# Side-chain swaps in a minibinder for an aphid pyruvate kinase domain

The target was a pyruvate kinase C-terminal domain-containing protein from Aphidinae.

Target sequence: MLCFQSKPKIDPAHAVSIGCVEVSFKCHAAAIIVITTSGLLAQLIARYRPRRPVLAIVRHGKSARKLSVWRNVIALQYIDPIENIWSKEIENRTRFAMDFGKRKGILHQGNLVLHMSCSKQNAGLTP

Starting binder: MKKRPISLKILLEILEEVFKKGKMESPKQREYFKYVLKQFKELEEEGTEDGEEKLEEAYEKLEKNGKDSGEPSLLSALAIVEALARLIIRV

Co-folded model of the target and the binder:
Amino acid sequence: MLCFQSKPKIDPAHAVSIGCVEVSFKCHAAAIIVITTSGLLAQLIARYRPRRPVLAIVRHGKSARKLSVWRNVIALQYIDPIENIWSKEIENRTRFAMDFGKRKGILHQGNLVLHMSCSKQNAGLTP
Amino acid sequence: MKKRPISLKILLEILEEVFKKGKMESPKQREYFKYVLKQFKELEEEGTEDGEEKLEEAYEKLEKNGKDSGEPSLLSALAIVEALARLIIRV
């Protein structure tokens, strides 16, 4: 699991990012939702040129501004109260991204999306 | 949130493309990725689809081998497979 890998010297992030983009082509994903702290995973995915938007959900404005330079990334700052249970935090940010995508016409009911996240302990290291 | 696994056939196509395009950081990582890919190809060729159960069994066997051998590169390759198999959710 991408977020399972703590900080080993071996970094599979490029392989997972390439694979993520390939999955998006094969399943005709309408978007790639990335829950990230540093923004690094979103940048790696963007580098491999998906055909659909990357919705990157971050909490820090610095991360959102850093991501804004990538034309295929929509960086969204999530400012709702912090959830102490990480799985619930991920679910809340994912719902936020889905709602945004629906409002902007990126996502429609029944579409498939890719979902990338990591554990709180590994945030930003193996994005 | 409910993730949907991809089919073994599609997963194999994706893993082959990752191998072709991927920048593996070490020759050993590349070697173990080939090994994992070979194991899943053999599983797909054995035929029919109770593929989710068979895929899980193959994954568990390979994970045990990696832990027993102490090979971080094998565990890293399996982590890539697991991450890619569980990306999809439905809006």

Every structure and every change in binding described here came from computer prediction, with nothing measured at the bench.

1. The swap Ile80Tyr ranked far lower than the starting binder, which remained the baseline. In the binder's fourth helix, Ile80 had rested against the target's Pro12, Ala15 and Val16. With tyrosine there, the binder could not be placed reliably, perhaps because a large ring with a polar tip did not fit this small nonpolar patch.

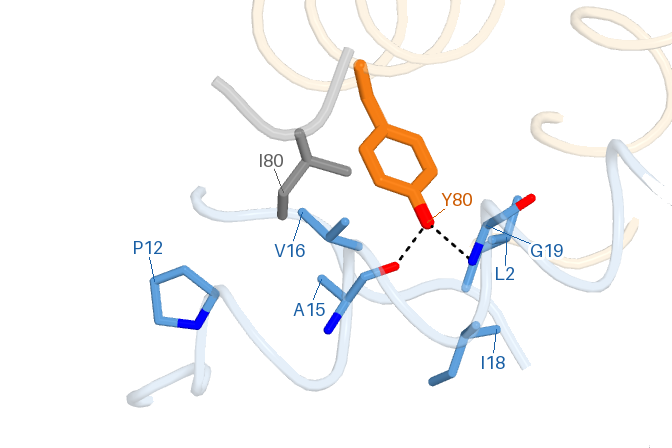
Ile80Tyr near target Pro12, Ala15 and Val16, with the old side chain in gray, the new one in orange and target residues in blue. Each close-up shows one of several predicted models, with close polar atoms joined by dashes; the description keeps to bonds found in a majority of the models.

2. Lys3Tyr, Glu17Arg, Ser73Leu and Val91Leu together gave much lower predicted affinity. Binder Lys3 had touched target His115, Glu17 had sat near the like-charged target Glu22, and Ser73 had no steady partner. Val91, ending the binder's strand, had nestled against target Leu107, Asn111 and Val113. No dependable pose emerged, so the loss could not be traced to one swap.

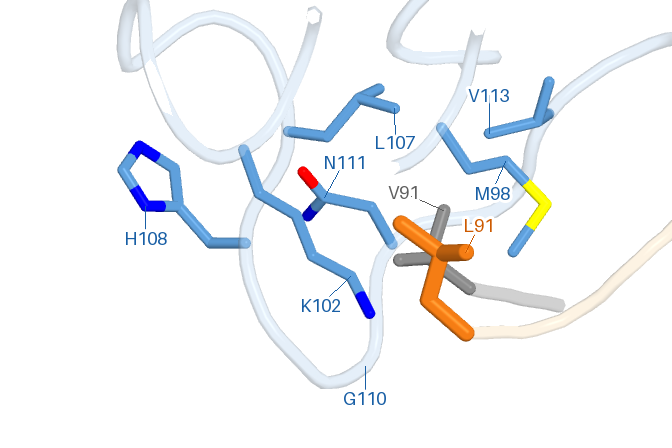
Val91Leu beside target Leu107, Asn111 and Val113.

3. A design carrying Ile6Val, Val18Ile, Pro72Glu and Ala83Met ranked far below the baseline. Of these binder positions, only Val18 and Ala83 had made steady contacts, the former with target Ala15 and Ile18 and the latter with target Val16. Both grew and may have fitted poorly, but the new pose was too uncertain to tell.

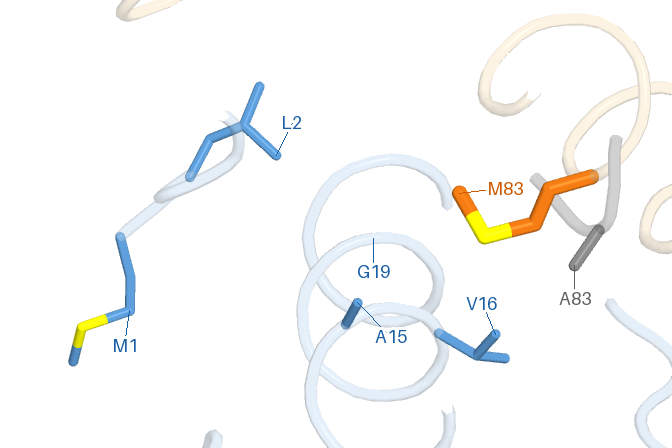
Ala83Met with target Ala15, Val16 and Gly19.

4. With Gly22Leu, Lys23Glu, Ala83Leu and Leu87Ser, predicted affinity was higher, and this design became the baseline. Binder Leu22 lay against target Ala15 and Ile18, where glycine had only grazed Ile18. Leu83 kept alanine's contact with target Val16 and also reached Met116, Leu125 and Thr126. Ser87 gave up leucine's packing against target Cys20, Val23, Leu114 and Met116 but retained the backbone hydrogen bond to His115. Binder position 23 still had no steady partner, and as the pose shifted, the binder's Met1 and Lys3 lost their contacts. The two new leucines plausibly buried enough nonpolar surface to outweigh the losses, though neither was tested alone.

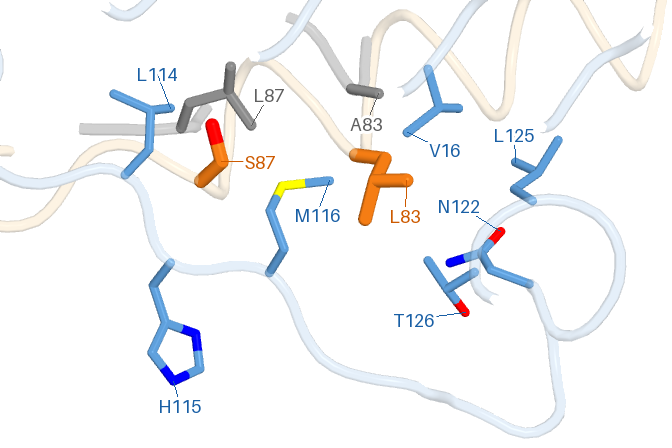
Leu87Ser and Ala83Leu among target Val16, His115, Met116 and Leu125.

5. The swap Ala77Leu ranked far higher and was carried into the baseline. Alanine at this spot in the fourth helix had made no steady contact, whereas the longer leucine reached the target's Leu2. Elsewhere, binder Ile6 gained a contact with target Leu112. Two leucines can shield each other from water, so the benefit probably came from extending the hydrophobic interface to the target's N-terminal loop.

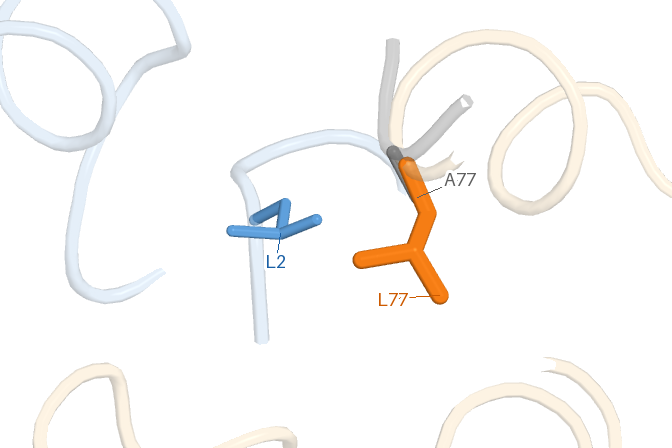
Ala77Leu and target Leu2.

6. Combining Glu23Asp, Ser73Ile, Leu74Met and Ala79Gly lowered predicted affinity sharply. Binder Ile73 found target Ile10, Asp23 brushed target Pro8, and Met74 made no steady contact. Meanwhile the binder's Ile6, Ile14 and Val18 lost target Leu112, Cys27 and Val23, respectively. Gly79 skimmed target Leu125 as alanine had, although a flexible glycine may have loosened the fourth helix.

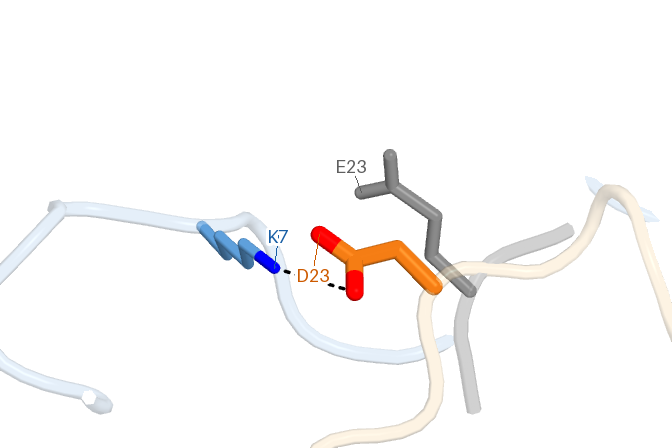
Glu23Asp near target Lys7, with the old binder laid onto the new pose.

7. On its own, Pro5Thr put the design much lower in the ranking. Proline in the binder's opening loop had leaned on target Leu112, while threonine found no steady partner. The pose moved, binder Ile6 traded target Leu112 for Val23 and Cys27, and the first helix lost contacts with target Lys26 and Cys27. Proline's rigid ring may have held the loop in a useful position.

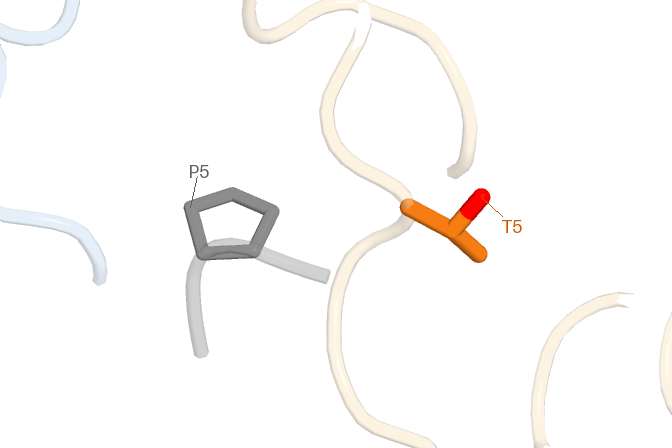
Pro5Thr with the old binder laid onto the new pose and no target residue close enough to draw.

8. Glu23Thr, Met24Val, Gln29Tyr and Ile88Lys came next, and predicted affinity was far lower. The first three positions had contributed little or no contact, but Ile88 in the binder's strand had sat against target Val23 and Leu112. Burying a charged lysine between those greasy side chains was a likely cost, although four swaps and an unreliable pose left the cause open.

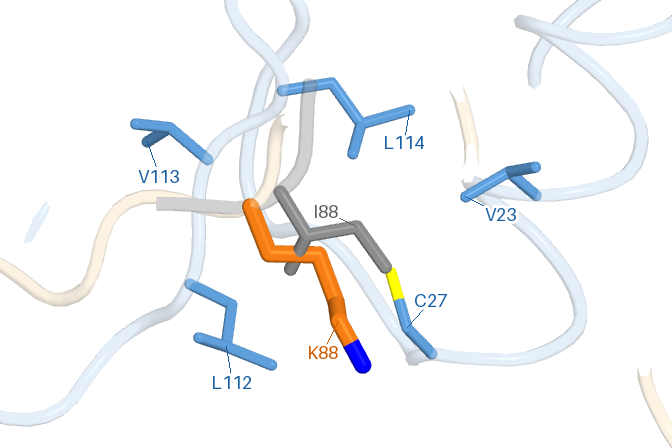
Ile88Lys beside target Val23, Cys27 and Leu112.

9. Ile14Glu alone ranked far lower. From the binder's first helix, isoleucine had covered target Val23, Lys26 and Cys27. Glutamate might in principle have paired with that lysine, yet no convincing complex was predicted. The site appeared to need nonpolar packing more than an opposite charge.

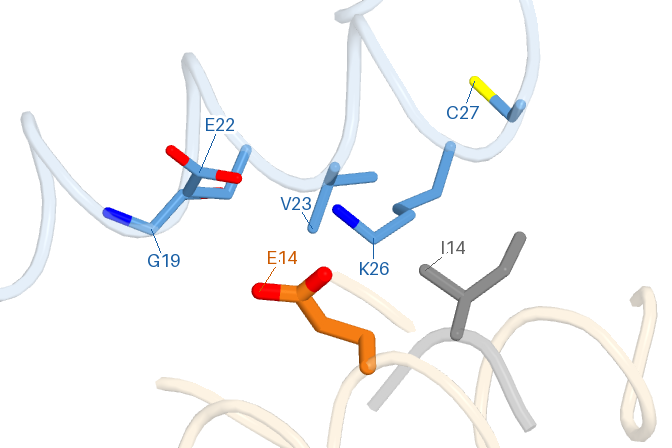
Ile14Glu near target Val23, Lys26 and Cys27, with the variant laid onto the earlier pose.

10. The design with Pro5Phe, Glu23Ile, Met24Trp and Ile80Met ranked lower than the baseline. Binder Ile23 gained packing with target Lys7 and a backbone hydrogen bond to target Ile10, while Trp24 found no steady partner. Phe5 lost proline's contact with target Leu112, and Met80 kept target Val16 but exchanged Leu2 for Ala15. In the shifted pose, binder Ile6, Ile14 and Glu17 also lost contacts, which the gains apparently did not repay.

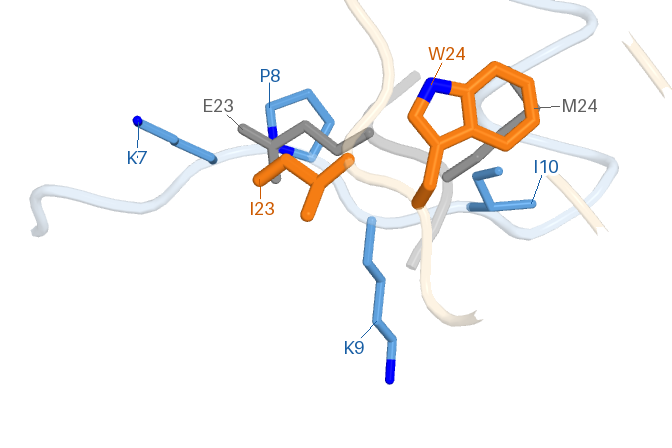
Glu23Ile and Met24Trp by target Lys7 through Ile10, with the old binder laid onto the new pose.

11. After Ile14Lys, Glu17Asp, Glu23Ser and Glu25Ala, predicted affinity was much lower. Binder Glu17 had lain against target Lys26, and Glu25 had formed a salt bridge with target Lys9 that alanine could not make. The new pose was too doubtful to interpret, but a charge at binder position 14 may again have spoiled the packing around target Val23 and Cys27.

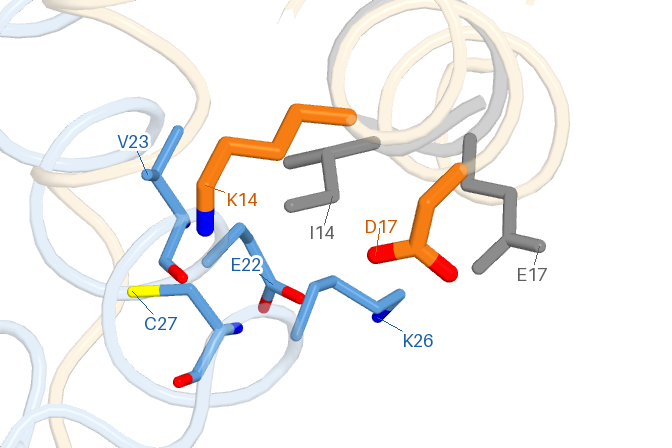
Ile14Lys and Glu17Asp near target Glu22, Val23, Lys26 and Cys27, with the variant laid onto the earlier pose.

12. The single swap Ile80Gly ranked far lower. In the baseline, isoleucine had bridged target Leu2 and Val16, whereas glycine scarcely reached Val16. The binder shifted, and its Ile14 lost target Lys26 and Cys27, although its Glu13 gained a salt bridge to that lysine. Together with the tyrosine result, this suggested that position 80 needed a medium-sized hydrophobic side chain.

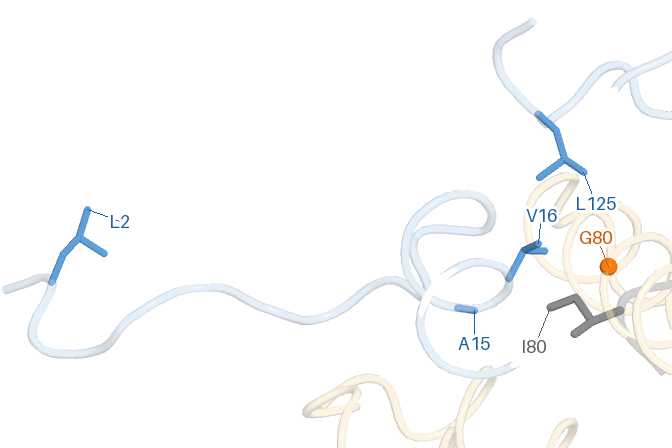
Ile80Gly with target Leu2, Ala15 and Val16.

13. Ile6Leu, Met24Leu, Glu25Leu and Val91Asn produced far lower predicted affinity. Binder Val91 had been tucked among target residues including Met98, Leu107 and Val113, a nonpolar setting that probably suited asparagine poorly. The swaps also removed the charge that had paired with target Lys9 and reshaped the side chain facing target Leu112. Without a trustworthy pose, these effects could not be separated.

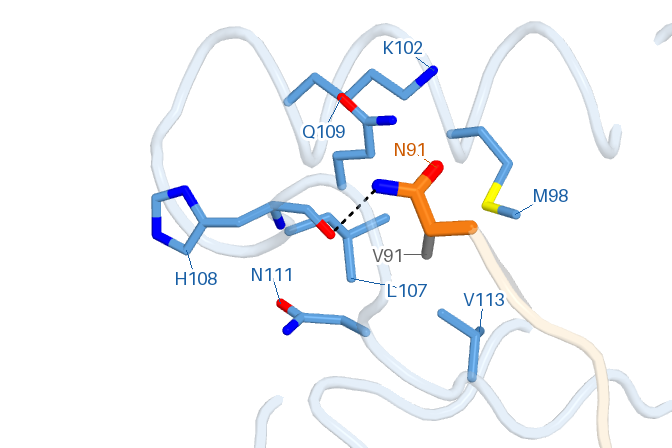
Val91Asn among target Met98, Leu107, Asn111 and Val113.

14. A design combining Glu23Asp, Glu25Ile, Leu83Ala and Ile89Tyr ranked much lower. The pose shifted, and binder Tyr89 kept the backbone hydrogen bond to target Val113 and the contact with His115, but lost isoleucine's packing against Met98 and Val113. Ala83 no longer held target Val16, Met116 or Leu125, and Ile25 touched target Ile10 instead of pairing with Lys9. An intact backbone bond seemingly could not make up for so much lost side-chain contact.

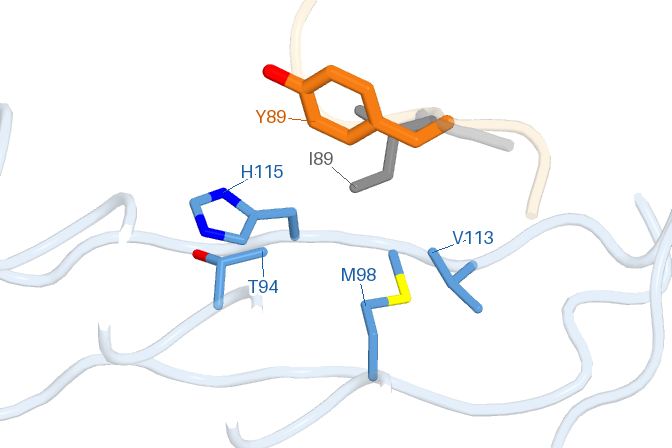
Ile89Tyr beside target Met98, Val113 and His115.

15. With Ile6Val as the only swap, predicted affinity was far lower. One carbon shorter, valine left target Leu112 and only grazed Cys27. Binder Ile14 and Val18 lost target Cys27 and Val23, respectively, while binder Glu17 came close to the negatively charged target Glu22. Isoleucine's reach may have helped seat the neighboring first helix.

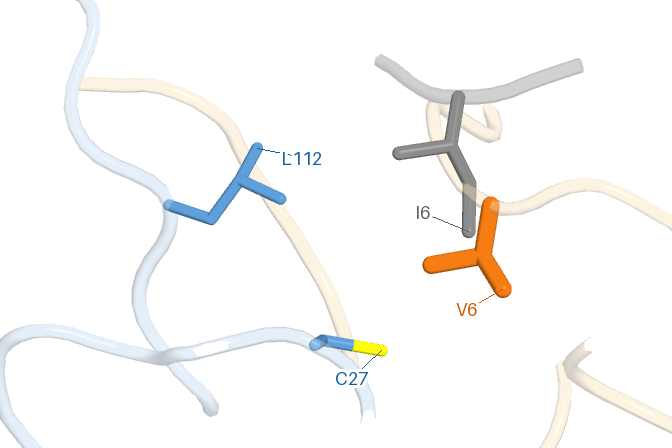
Ile6Val with target Cys27 and Leu112.

16. Ile6Val, Lys21Arg, Leu83Ala and Ser87Ala together ranked far below the baseline. Binder Arg21 preserved the salt bridge to target Glu22, and Ala87 preserved the backbone bond to target His115. The likelier costs were at Val6, which hardly met target Leu112, and Ala83, which lost target Val16, Met116 and Leu125. Ile6Val had already caused a large drop alone.

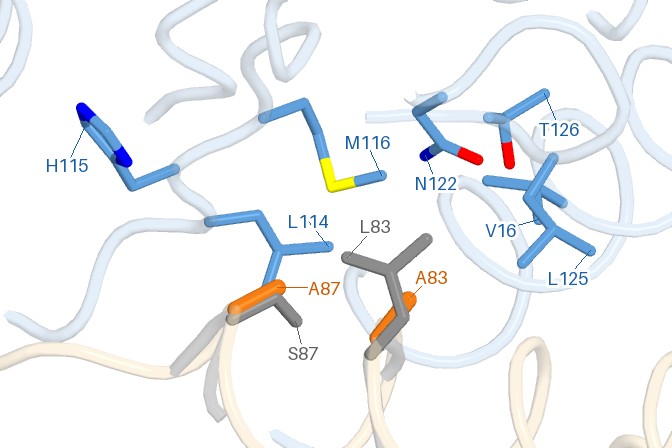
Leu83Ala and Ser87Ala among target Val16, His115, Met116 and Leu125.

17. For Glu17Gln, Glu25Gln, Ala79Leu and Arg90Tyr, predicted affinity came out much lower. Binder Gln17 still touched target Lys26, and Leu79 made fuller contact with target Leu125. However, neutral Gln25 lost the salt bridge to target Lys9, and Tyr90 stayed against target Gly110 and Leu112 without arginine's hydrogen bond to the Gly110 backbone. Those polar losses may have mattered, along with reduced packing by binder Ile6, Ile14 and Val18.

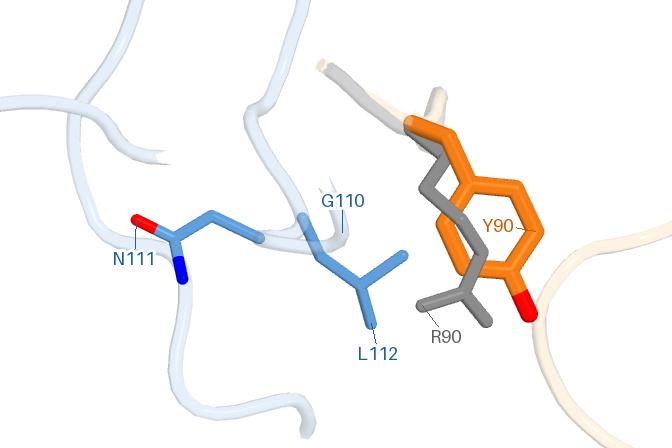
Arg90Tyr beside target Gly110, Asn111 and Leu112.

18. The combination of Glu17Arg, Leu77Met, Leu84Asn and Arg90Thr ranked far lower. Binder Leu84 had covered Gly19 and Cys20 on the target helix, where a polar amide was probably a poor substitute. Arg17 could also have repelled target Lys26, and Thr90 may have been too short to bond with target Gly110. The predicted placement was too uncertain to check these ideas or the fit of Met77.

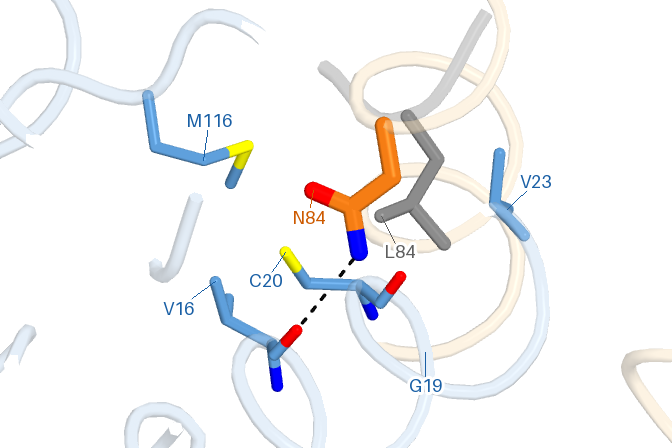
Leu84Asn near target Gly19, Cys20 and Val23.

19. Glu25Asp, Leu77Lys, Ala79Asp and Val91Ala left predicted affinity far lower. Neither new aspartate made steady contact, so the salt bridge to target Lys9 vanished even though binder position 25 kept its charge. Lys77 left target Leu2 and merely brushed Ile10. Ala91 retained target Met98 and the backbone bond to Asn111 but lost contacts including Leu107 and Val113. Several of these losses probably contributed.

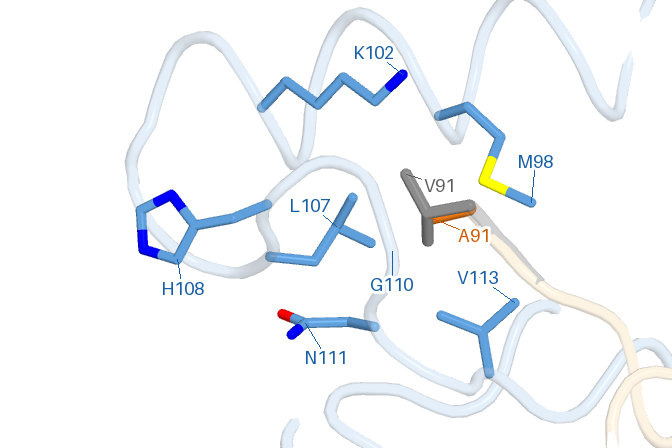
Val91Ala among target Met98, Leu107, Asn111 and Val113.

The best overall was design 5, which carried Gly22Leu, Lys23Glu, Ala77Leu, Ala83Leu and Leu87Ser. It ranked far higher than the starting binder, and its interface was predicted with confidence.

Final binder: MKKRPISLKILLEILEEVFKKLEMESPKQREYFKYVLKQFKELEEEGTEDGEEKLEEAYEKLEKNGKDSGEPSLLSLLAIVELLARSIIRV

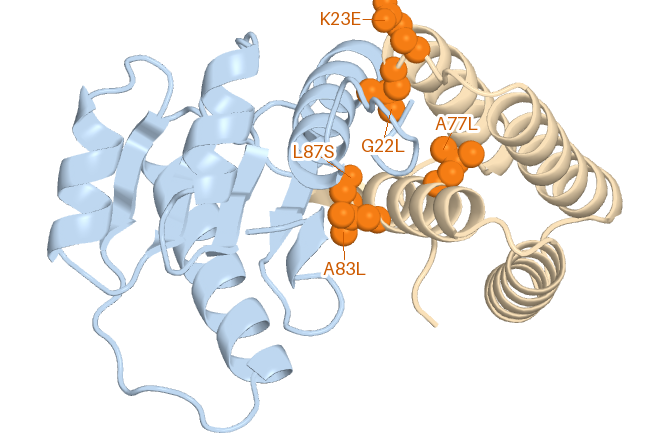
The whole final complex, with the target in pale blue, the binder in pale orange and side chains that differ from the start as orange spheres.

The predictions favored a binder that covered the target's helix and nearby loops with aliphatic side chains. Binder Ile14, Val18 and Leu22 did this from the first helix, and Leu77, Ile80, Leu83 and Leu84 from the fourth. Single swaps gave the clearest evidence, supporting leucine at 77 to reach target Leu2, isoleucine at 14 and 80, and Pro5 and Ile6 against target Leu112.

The favored design also paired its end with the target's strand through backbone hydrogen bonds from Ser87, Ile89 and Val91, with nonpolar packing from Ile88, Ile89 and Val91. Binder Lys21 and Glu25 formed salt bridges to target Glu22 and Lys9, and binder Arg90 bonded to the backbone of target Gly110. These positions were only changed in combination, so their individual worth was less certain.

The predictions argued against a charge at binder position 14, tyrosine or glycine at 80, a shorter side chain at 6 and loss of proline at 5. More tentatively, they disfavored shrinking Leu83 or placing polar side chains at 77, 84, 88 and 91. The largest predicted gains per swap came from adding hydrophobic contact at the edge of the interface while leaving its core in place.